The site on this HepT-like domain-containing protein asks a binder to cover exposed nonpolar side chains while accommodating the charged and hydrogen-bonding groups between them. The starting design, an 84-residue minibinder, meets this largely helical surface mainly through its helices 2 and 3 and nearby loops. All structures and binding effects here are model predictions, not experimental findings.

Target sequence: MDKLHKQIRAEEENVEIALGNLKQTIEREEKTVIELAAIGTFLHNIYNGVENILKQIIVANGGELPMSGTWHKDLLNLSVSMGIISEELSDELYRYLTFRHFFVHAYGFMIEETQLEDLVNDIPEIWSQFLSETENYLKE

Starting binder sequence: SNMTEKELMIELFKELAKEYPDSPIIISQLQQSVANNAESPSTLVILLRILMKTPGFENFLKKHNLTKEEIEEYIKEAEERAKQ

The two are predicted to dock like this:
Amino acid sequence: MDKLHKQIRAEEENVEIALGNLKQTIEREEKTVIELAAIGTFLHNIYNGVENILKQIIVANGGELPMSGTWHKDLLNLSVSMGIISEELSDELYRYLTFRHFFVHAYGFMIEETQLEDLVNDIPEIWSQFLSETENYLKE
Amino acid sequence: SNMTEKELMIELFKELAKEYPDSPIIISQLQQSVANNAESPSTLVILLRILMKTPGFENFLKKHNLTKEEIEEYIKEAEERAKQ
């Protein structure tokens, strides 16, 4: 297993831990502010893992990482232009980038479960699609 | 005294566990997630803001010889880092 595949696998394992933790948190009947903060944290960790994988694939394939103040969005756009992910998957991931912006402004104690519902419900399938598309890209 | 981010994280999770005794598994998962990820500042800020709303915050400040103002300054600096 080469260096790129080892790095990607490490990030995939971290994302899958966050997905498992997310599922367990969602299954609680009553959610305090701790559970809501945990949901936000796990979504944030999943998205960071997605970005880290994209960065590693881009660099390994001769791309240059964006360095502007909009680099998160530029990273998704570059990933599409290089064919690493589809435009449709990029549009779905952008919803999580938008949430990341909300999250990093420290609104975690004001997060309500209804604000997170669609993001939480959609992320297992989005992650499965991300794995499929990036694996297809890395094939010969 | 100057706590590192890692030291602040450890002590914060100890205090949160006291304030939220019905969420020990979630708190442990949070602690492990933060320890394994580079994006600690955002989560740490959120958890500090949660602790600030509890009776345990005053004890946390006294125990670590901190002021509320020092925590608020850390939060503002961390929020700026988290933006990019």

Each variant adds a mutation to the working design, the best binder so far, and is compared with it.

Ile46 to Ala, in binder helix 3, is predicted to be severely damaging. The isoleucine rests against target Phe103, Ala106 and Gly108, whereas alanine touches Phe103 and Val104. Nearby contacts rearrange, including a new hydrogen bond from binder Thr43 to target His44. A methyl group is probably too small to fill the space that isoleucine occupies.

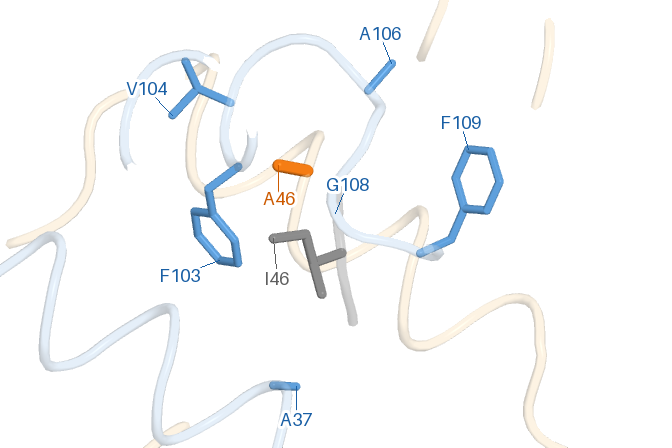
Ile46 to Ala, with the old side chain gray, the new one orange, and target residues including Phe103, Val104, Ala106 and Gly108 blue. Only one of the repeated predictions is pictured each time, with dashes for its possible hydrogen bonds; only those that persist from model to model count as bonds in the text.

In binder helix 2, Gln29 to Leu is predicted to be strongly damaging. Glutamine hydrogen-bonds to target Asn21 and Gln24, which a leucine side chain cannot do. The variant has no reliable modelled pose, so it is only an inference that the starting design depends on these polar links.

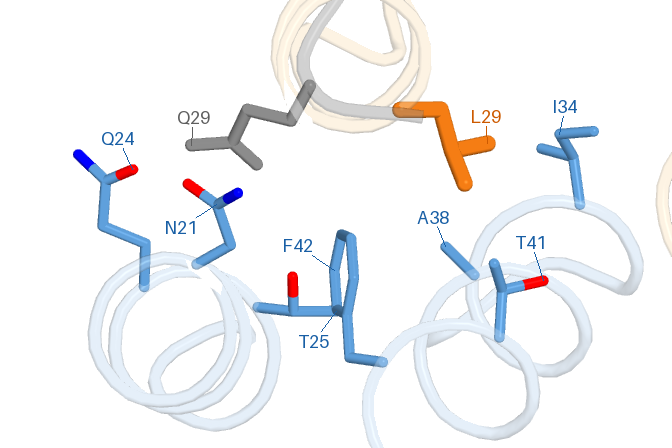
Gln29 to Leu near target Asn21, Gln24, Thr25 and Phe42.

Ile50 to Leu, in binder helix 3, is predicted to be damaging. Both isomers touch target Val33 and Ile34, but leucine misses Phe109, and binder Ile46 loses target Gly108. Moving the side-chain branch outward seems to loosen the fit on this nonpolar patch, despite new contacts elsewhere.

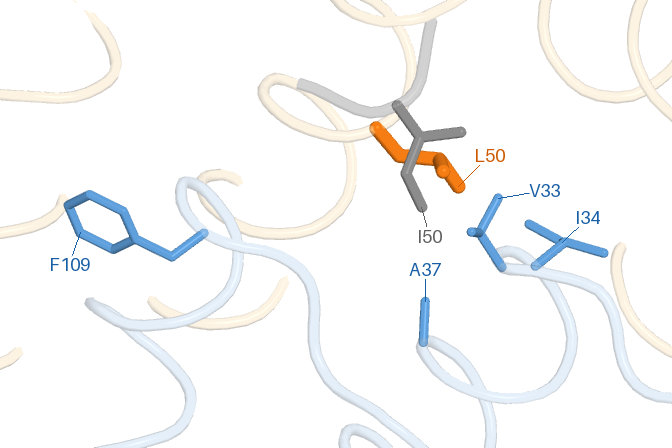
Ile50 to Leu among target Val33, Ile34, Ala37 and Phe109.

For Gln29 to Phe, the predicted effect is severely damaging. A bulky ring replaces the amide that bonds to target Asn21 and Gln24, and the binder can no longer be placed with confidence. As with leucine, the loss of polar anchoring at this edge of the starting interface is a plausible cause.

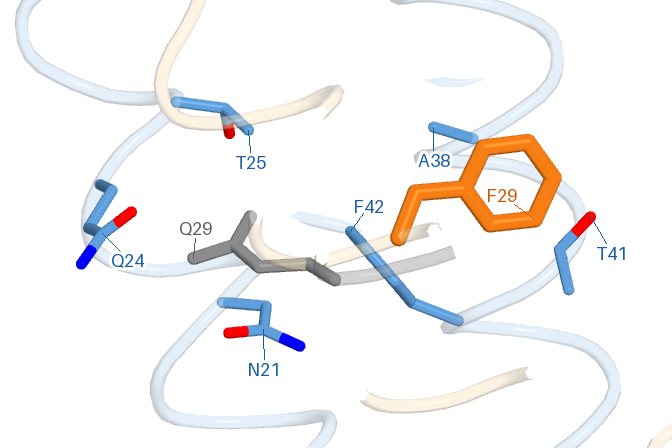
Gln29 to Phe beside target Asn21, Gln24, Thr25 and Phe42.

Lys53 to Met, in binder helix 3, is predicted to be tolerated, with essentially no change. Lysine lies against target Phe109, while methionine finds no lasting partner. The lysine contact therefore appears to contribute little, but with no gain the working design keeps Lys53.

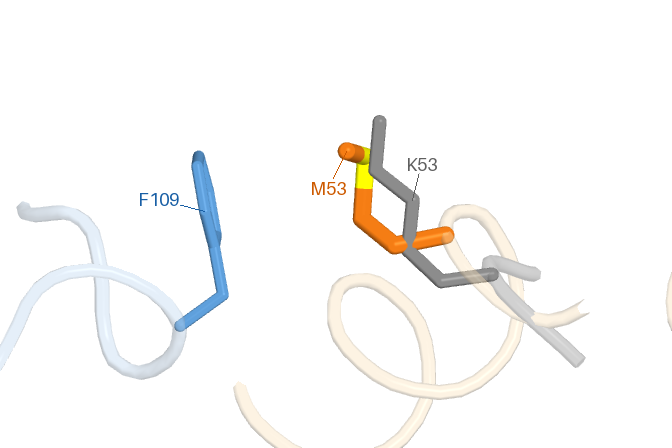
Lys53 to Met, shown with target Phe109.

Tyr20 to Ile, in the loop before binder helix 2, is predicted to be highly damaging. Tyrosine covers target Val33 and Ile34. A shorter, branched side chain may be unable to replace that broad ring, though the variant's pose is too uncertain to show what is lost.

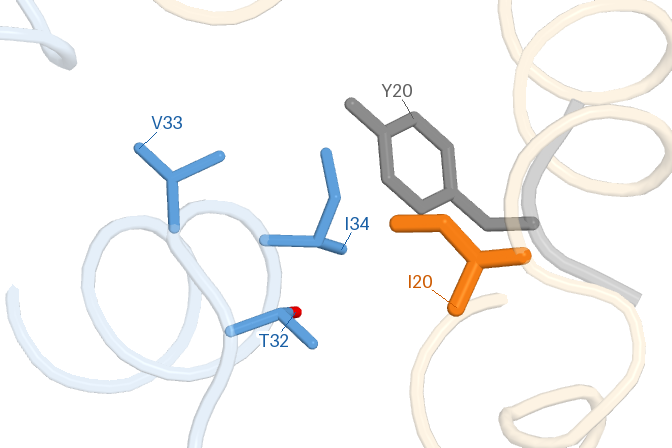
Tyr20 to Ile next to target Thr32, Val33 and Ile34.

In binder helix 5, Lys83 to Tyr is predicted to be neutral. Lysine touches target His105, and tyrosine makes no consistent contact. Binder Gln84 gains a backbone hydrogen bond with target Trp71, while binder Ile46 loses target Gly108. These shifts may be minor or may cancel, and the mutation is not kept.

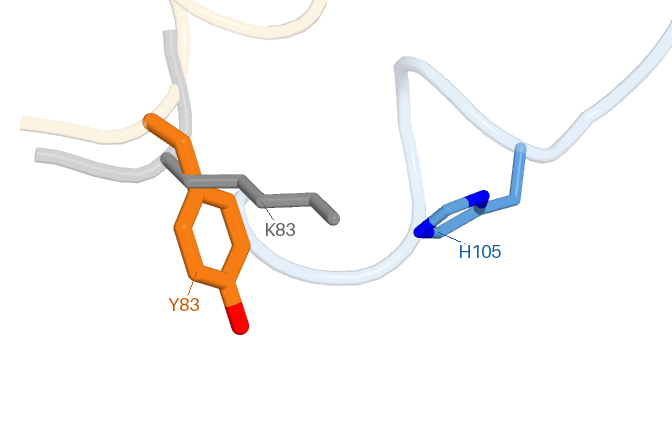
Lys83 to Tyr, shown with target His105.

Ile25 to Asp, in binder helix 2, is predicted to be advantageous. Isoleucine has no stable partner on the target, whereas aspartate forms a salt bridge with target Arg28. Pairing a carboxylate with this positive side chain likely explains the gain, which comes even though binder Gln29 loses its hydrogen bond to target Asn21. Asp25 enters the working design.

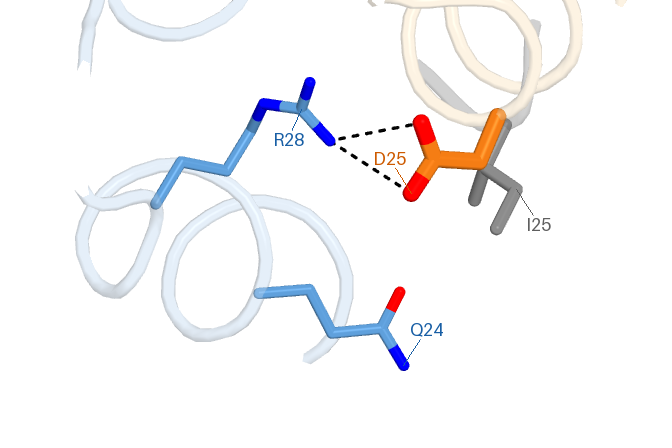
Ile25 to Asp near target Gln24 and Arg28.

Gln29 to Leu, now made alongside Asp25, is predicted to be advantageous. In this background glutamine touches target Asn21 and hydrogen-bonds only to Gln24. Leucine lies against both, while binder Ile50 loses target Ile34. The same mutation is strongly damaging in the model of the starting design, and the backgrounds differ only at position 25. Possibly Asp25 helps locate this edge of the binder, making the amide dispensable and letting nonpolar packing pay off. Leu29 is carried forward with Asp25.

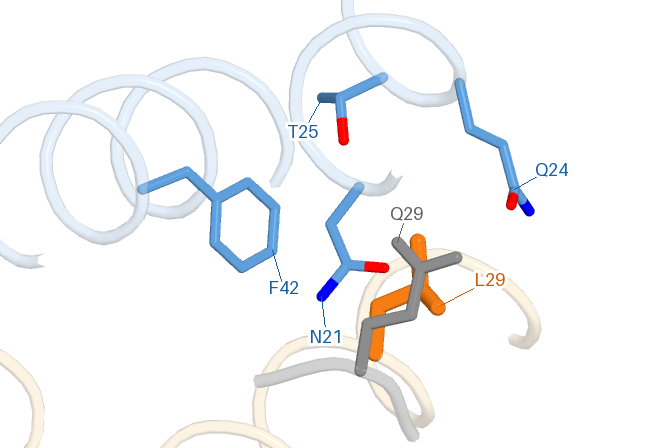
Gln29 to Leu with target Asn21, Gln24, Thr25 and Phe42.

Ile26 to Leu, in binder helix 2, is predicted to be severely damaging. Leucine keeps isoleucine's contacts with target Thr25, Arg28, Ile34 and Glu35, and even adds Ala38. Elsewhere, however, binder Thr43 loses its hydrogen bond to target Thr41, and binder Leu29 and Glu79 part from target Gln24 and Ala106, respectively. The altered shape may shift how the whole binder sits.

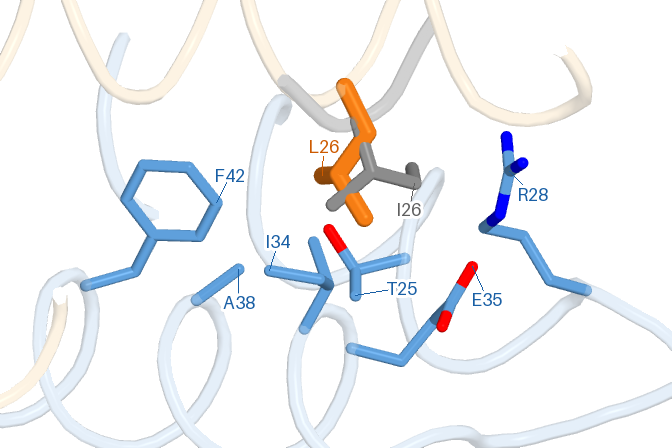
Ile26 to Leu among target Thr25, Arg28, Ile34, Glu35 and Ala38.

At the same position, Ile26 to Tyr is predicted to be strongly damaging. Tyrosine still meets target Thr25, Arg28 and Glu35 but gives up Ile34. The long, flat ring probably fits poorly in a space suited to a compact side chain.

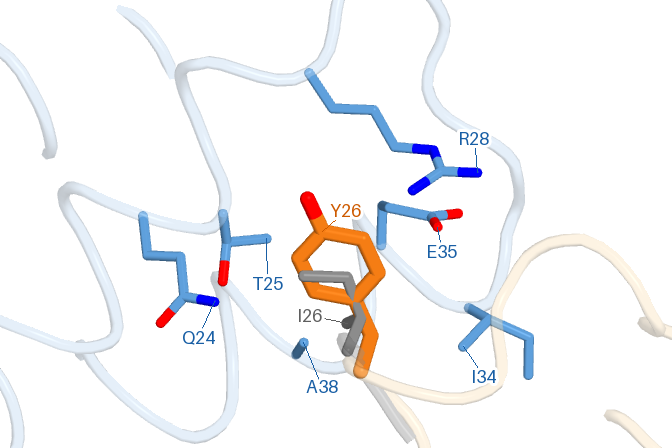
Ile26 to Tyr with target Thr25, Arg28, Ile34 and Glu35.

For Leu30 to Phe, a turn further along binder helix 2, the predicted effect is highly damaging. Leucine sits against target Ala38 and Thr41, whereas phenylalanine holds no persistent contact. These small target residues bring the helix surface close, likely leaving too little room for a rigid ring.

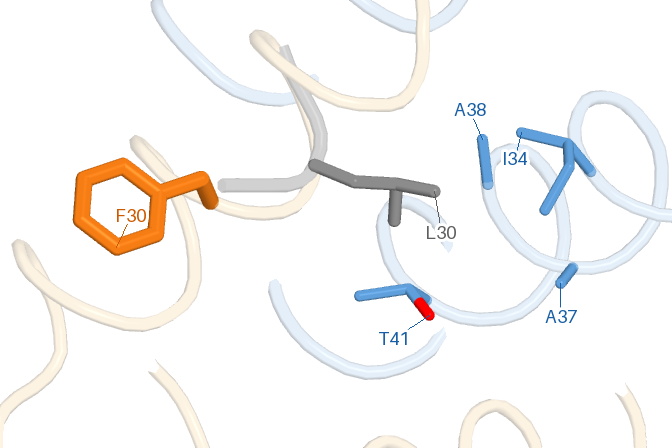
Leu30 to Phe facing target Ile34, Ala37, Ala38 and Thr41.

Ile26 to Thr is predicted to be tolerated, about level with the working design. Threonine gives up target Thr25 and Arg28, retains Ile34 and Glu35, and adds a hydrogen bond to Glu35. Binder Ser23 also gains a hydrogen bond to target Thr32. Threonine shares isoleucine's branch at the beta carbon, which leucine and tyrosine lack, so shape may matter most here, with polar bonds offsetting the lost packing. The working design retains Ile26.

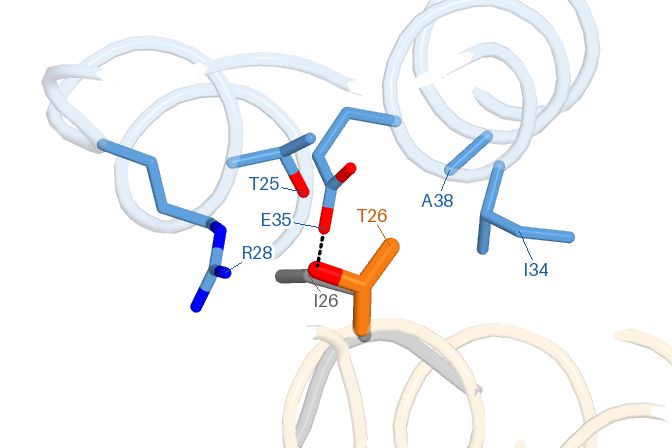
Ile26 to Thr beside target Thr25, Arg28, Ile34 and Glu35.

Lys83 to Ser is predicted to make no real difference and is not adopted. The short serine only grazes target His105, where lysine rests against it. Together with the tyrosine variant, this suggests that binder position 83 bears little of the interface.

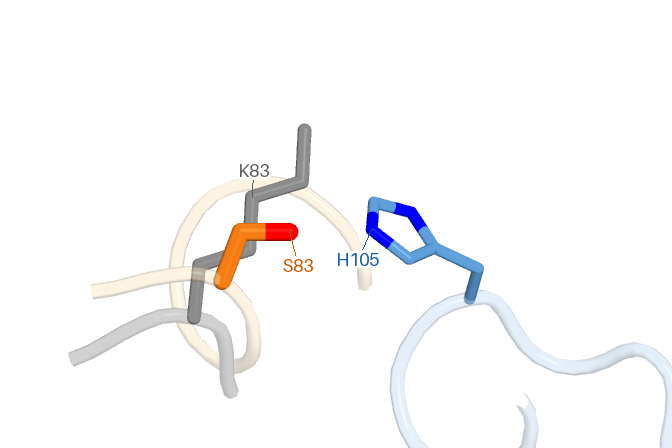
Lys83 to Ser near target His105.

Tyr20 to Leu is predicted to be severely damaging. In the working design tyrosine contacts target Ile34. Leucine does too, and binder Leu30 now reaches that residue as well, so the contacts do not explain the result. With isoleucine also faring badly here, tyrosine's ring or hydroxyl may supply something that aliphatic side chains cannot.

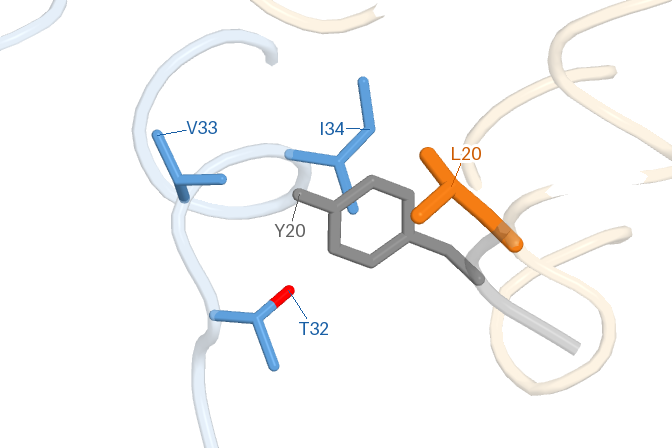
Tyr20 to Leu alongside target Thr32, Val33 and Ile34.

Ser23 to Gly, in the loop leading into binder helix 2, is predicted to be strongly damaging. Serine touches target Ile34 and hydrogen-bonds to Glu35, while the glycine variant yields no dependable pose. Losing the hydroxyl and making the loop more flexible could both contribute.

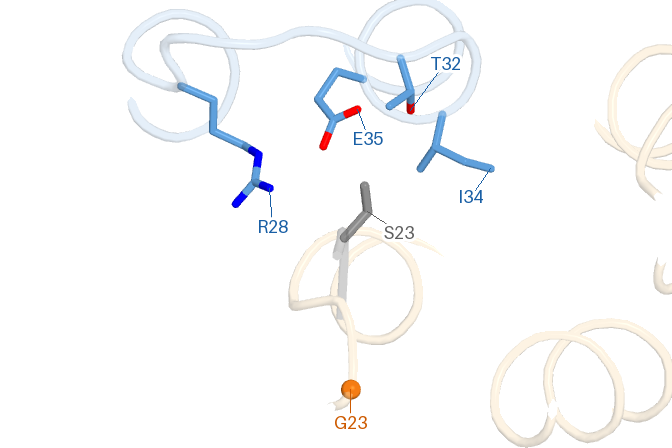
Ser23 to Gly, laid onto the earlier design's pose, with target Arg28, Thr32, Ile34 and Glu35.

The best design overall combines Ile25 to Asp with Gln29 to Leu. It is predicted to be far better than the starting design, and its interface is modelled with confidence.

Final binder sequence: SNMTEKELMIELFKELAKEYPDSPDIISLLQQSVANNAESPSTLVILLRILMKTPGFENFLKKHNLTKEEIEEYIKEAEERAKQ

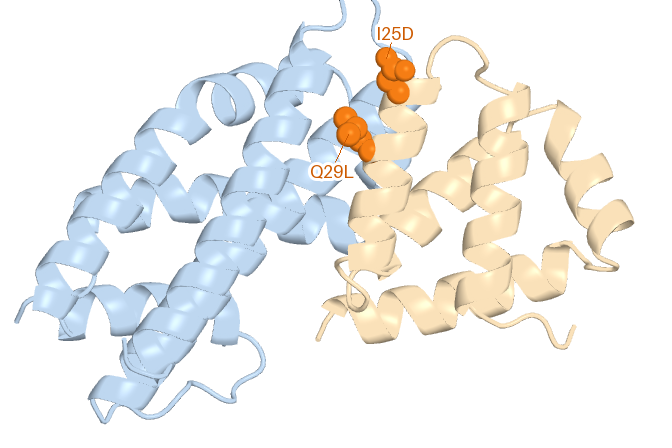
The final complex, with the target pale blue, the binder pale orange, and the changed side chains Asp25 and Leu29 as orange spheres.

For this target, the predictions favor nonpolar side chains of closely matched shape along binder helices 2 and 3. Position 26 suits a compact, beta-branched residue against target Ile34 and Glu35, either isoleucine or threonine. Position 30 suits leucine over target Ala38 and Thr41. Isoleucine is preferred at 46, by target Phe103, Gly108 and Phe109, and at 50, by target Val33. In the loop before helix 2, the predictions favor keeping binder Tyr20 on target Ile34 and binder Ser23 bonded to target Glu35.

At the polar edge, they favor aspartate at binder position 25, near target Arg28, and then leucine at 29 against target Asn21 and Gln24. The salt bridge seen when Asp25 is introduced is not among the final model's steady contacts, so its lasting role is uncertain. Binder positions 53 and 83 accept the replacements tried without benefit. The changes to avoid are aromatic rings at 26 or 30, leucine in place of isoleucine at 26 or 50, aliphatic replacements at 20, trimming the side chain at 23 or 46, and a nonpolar residue at 29 without Asp25 in place.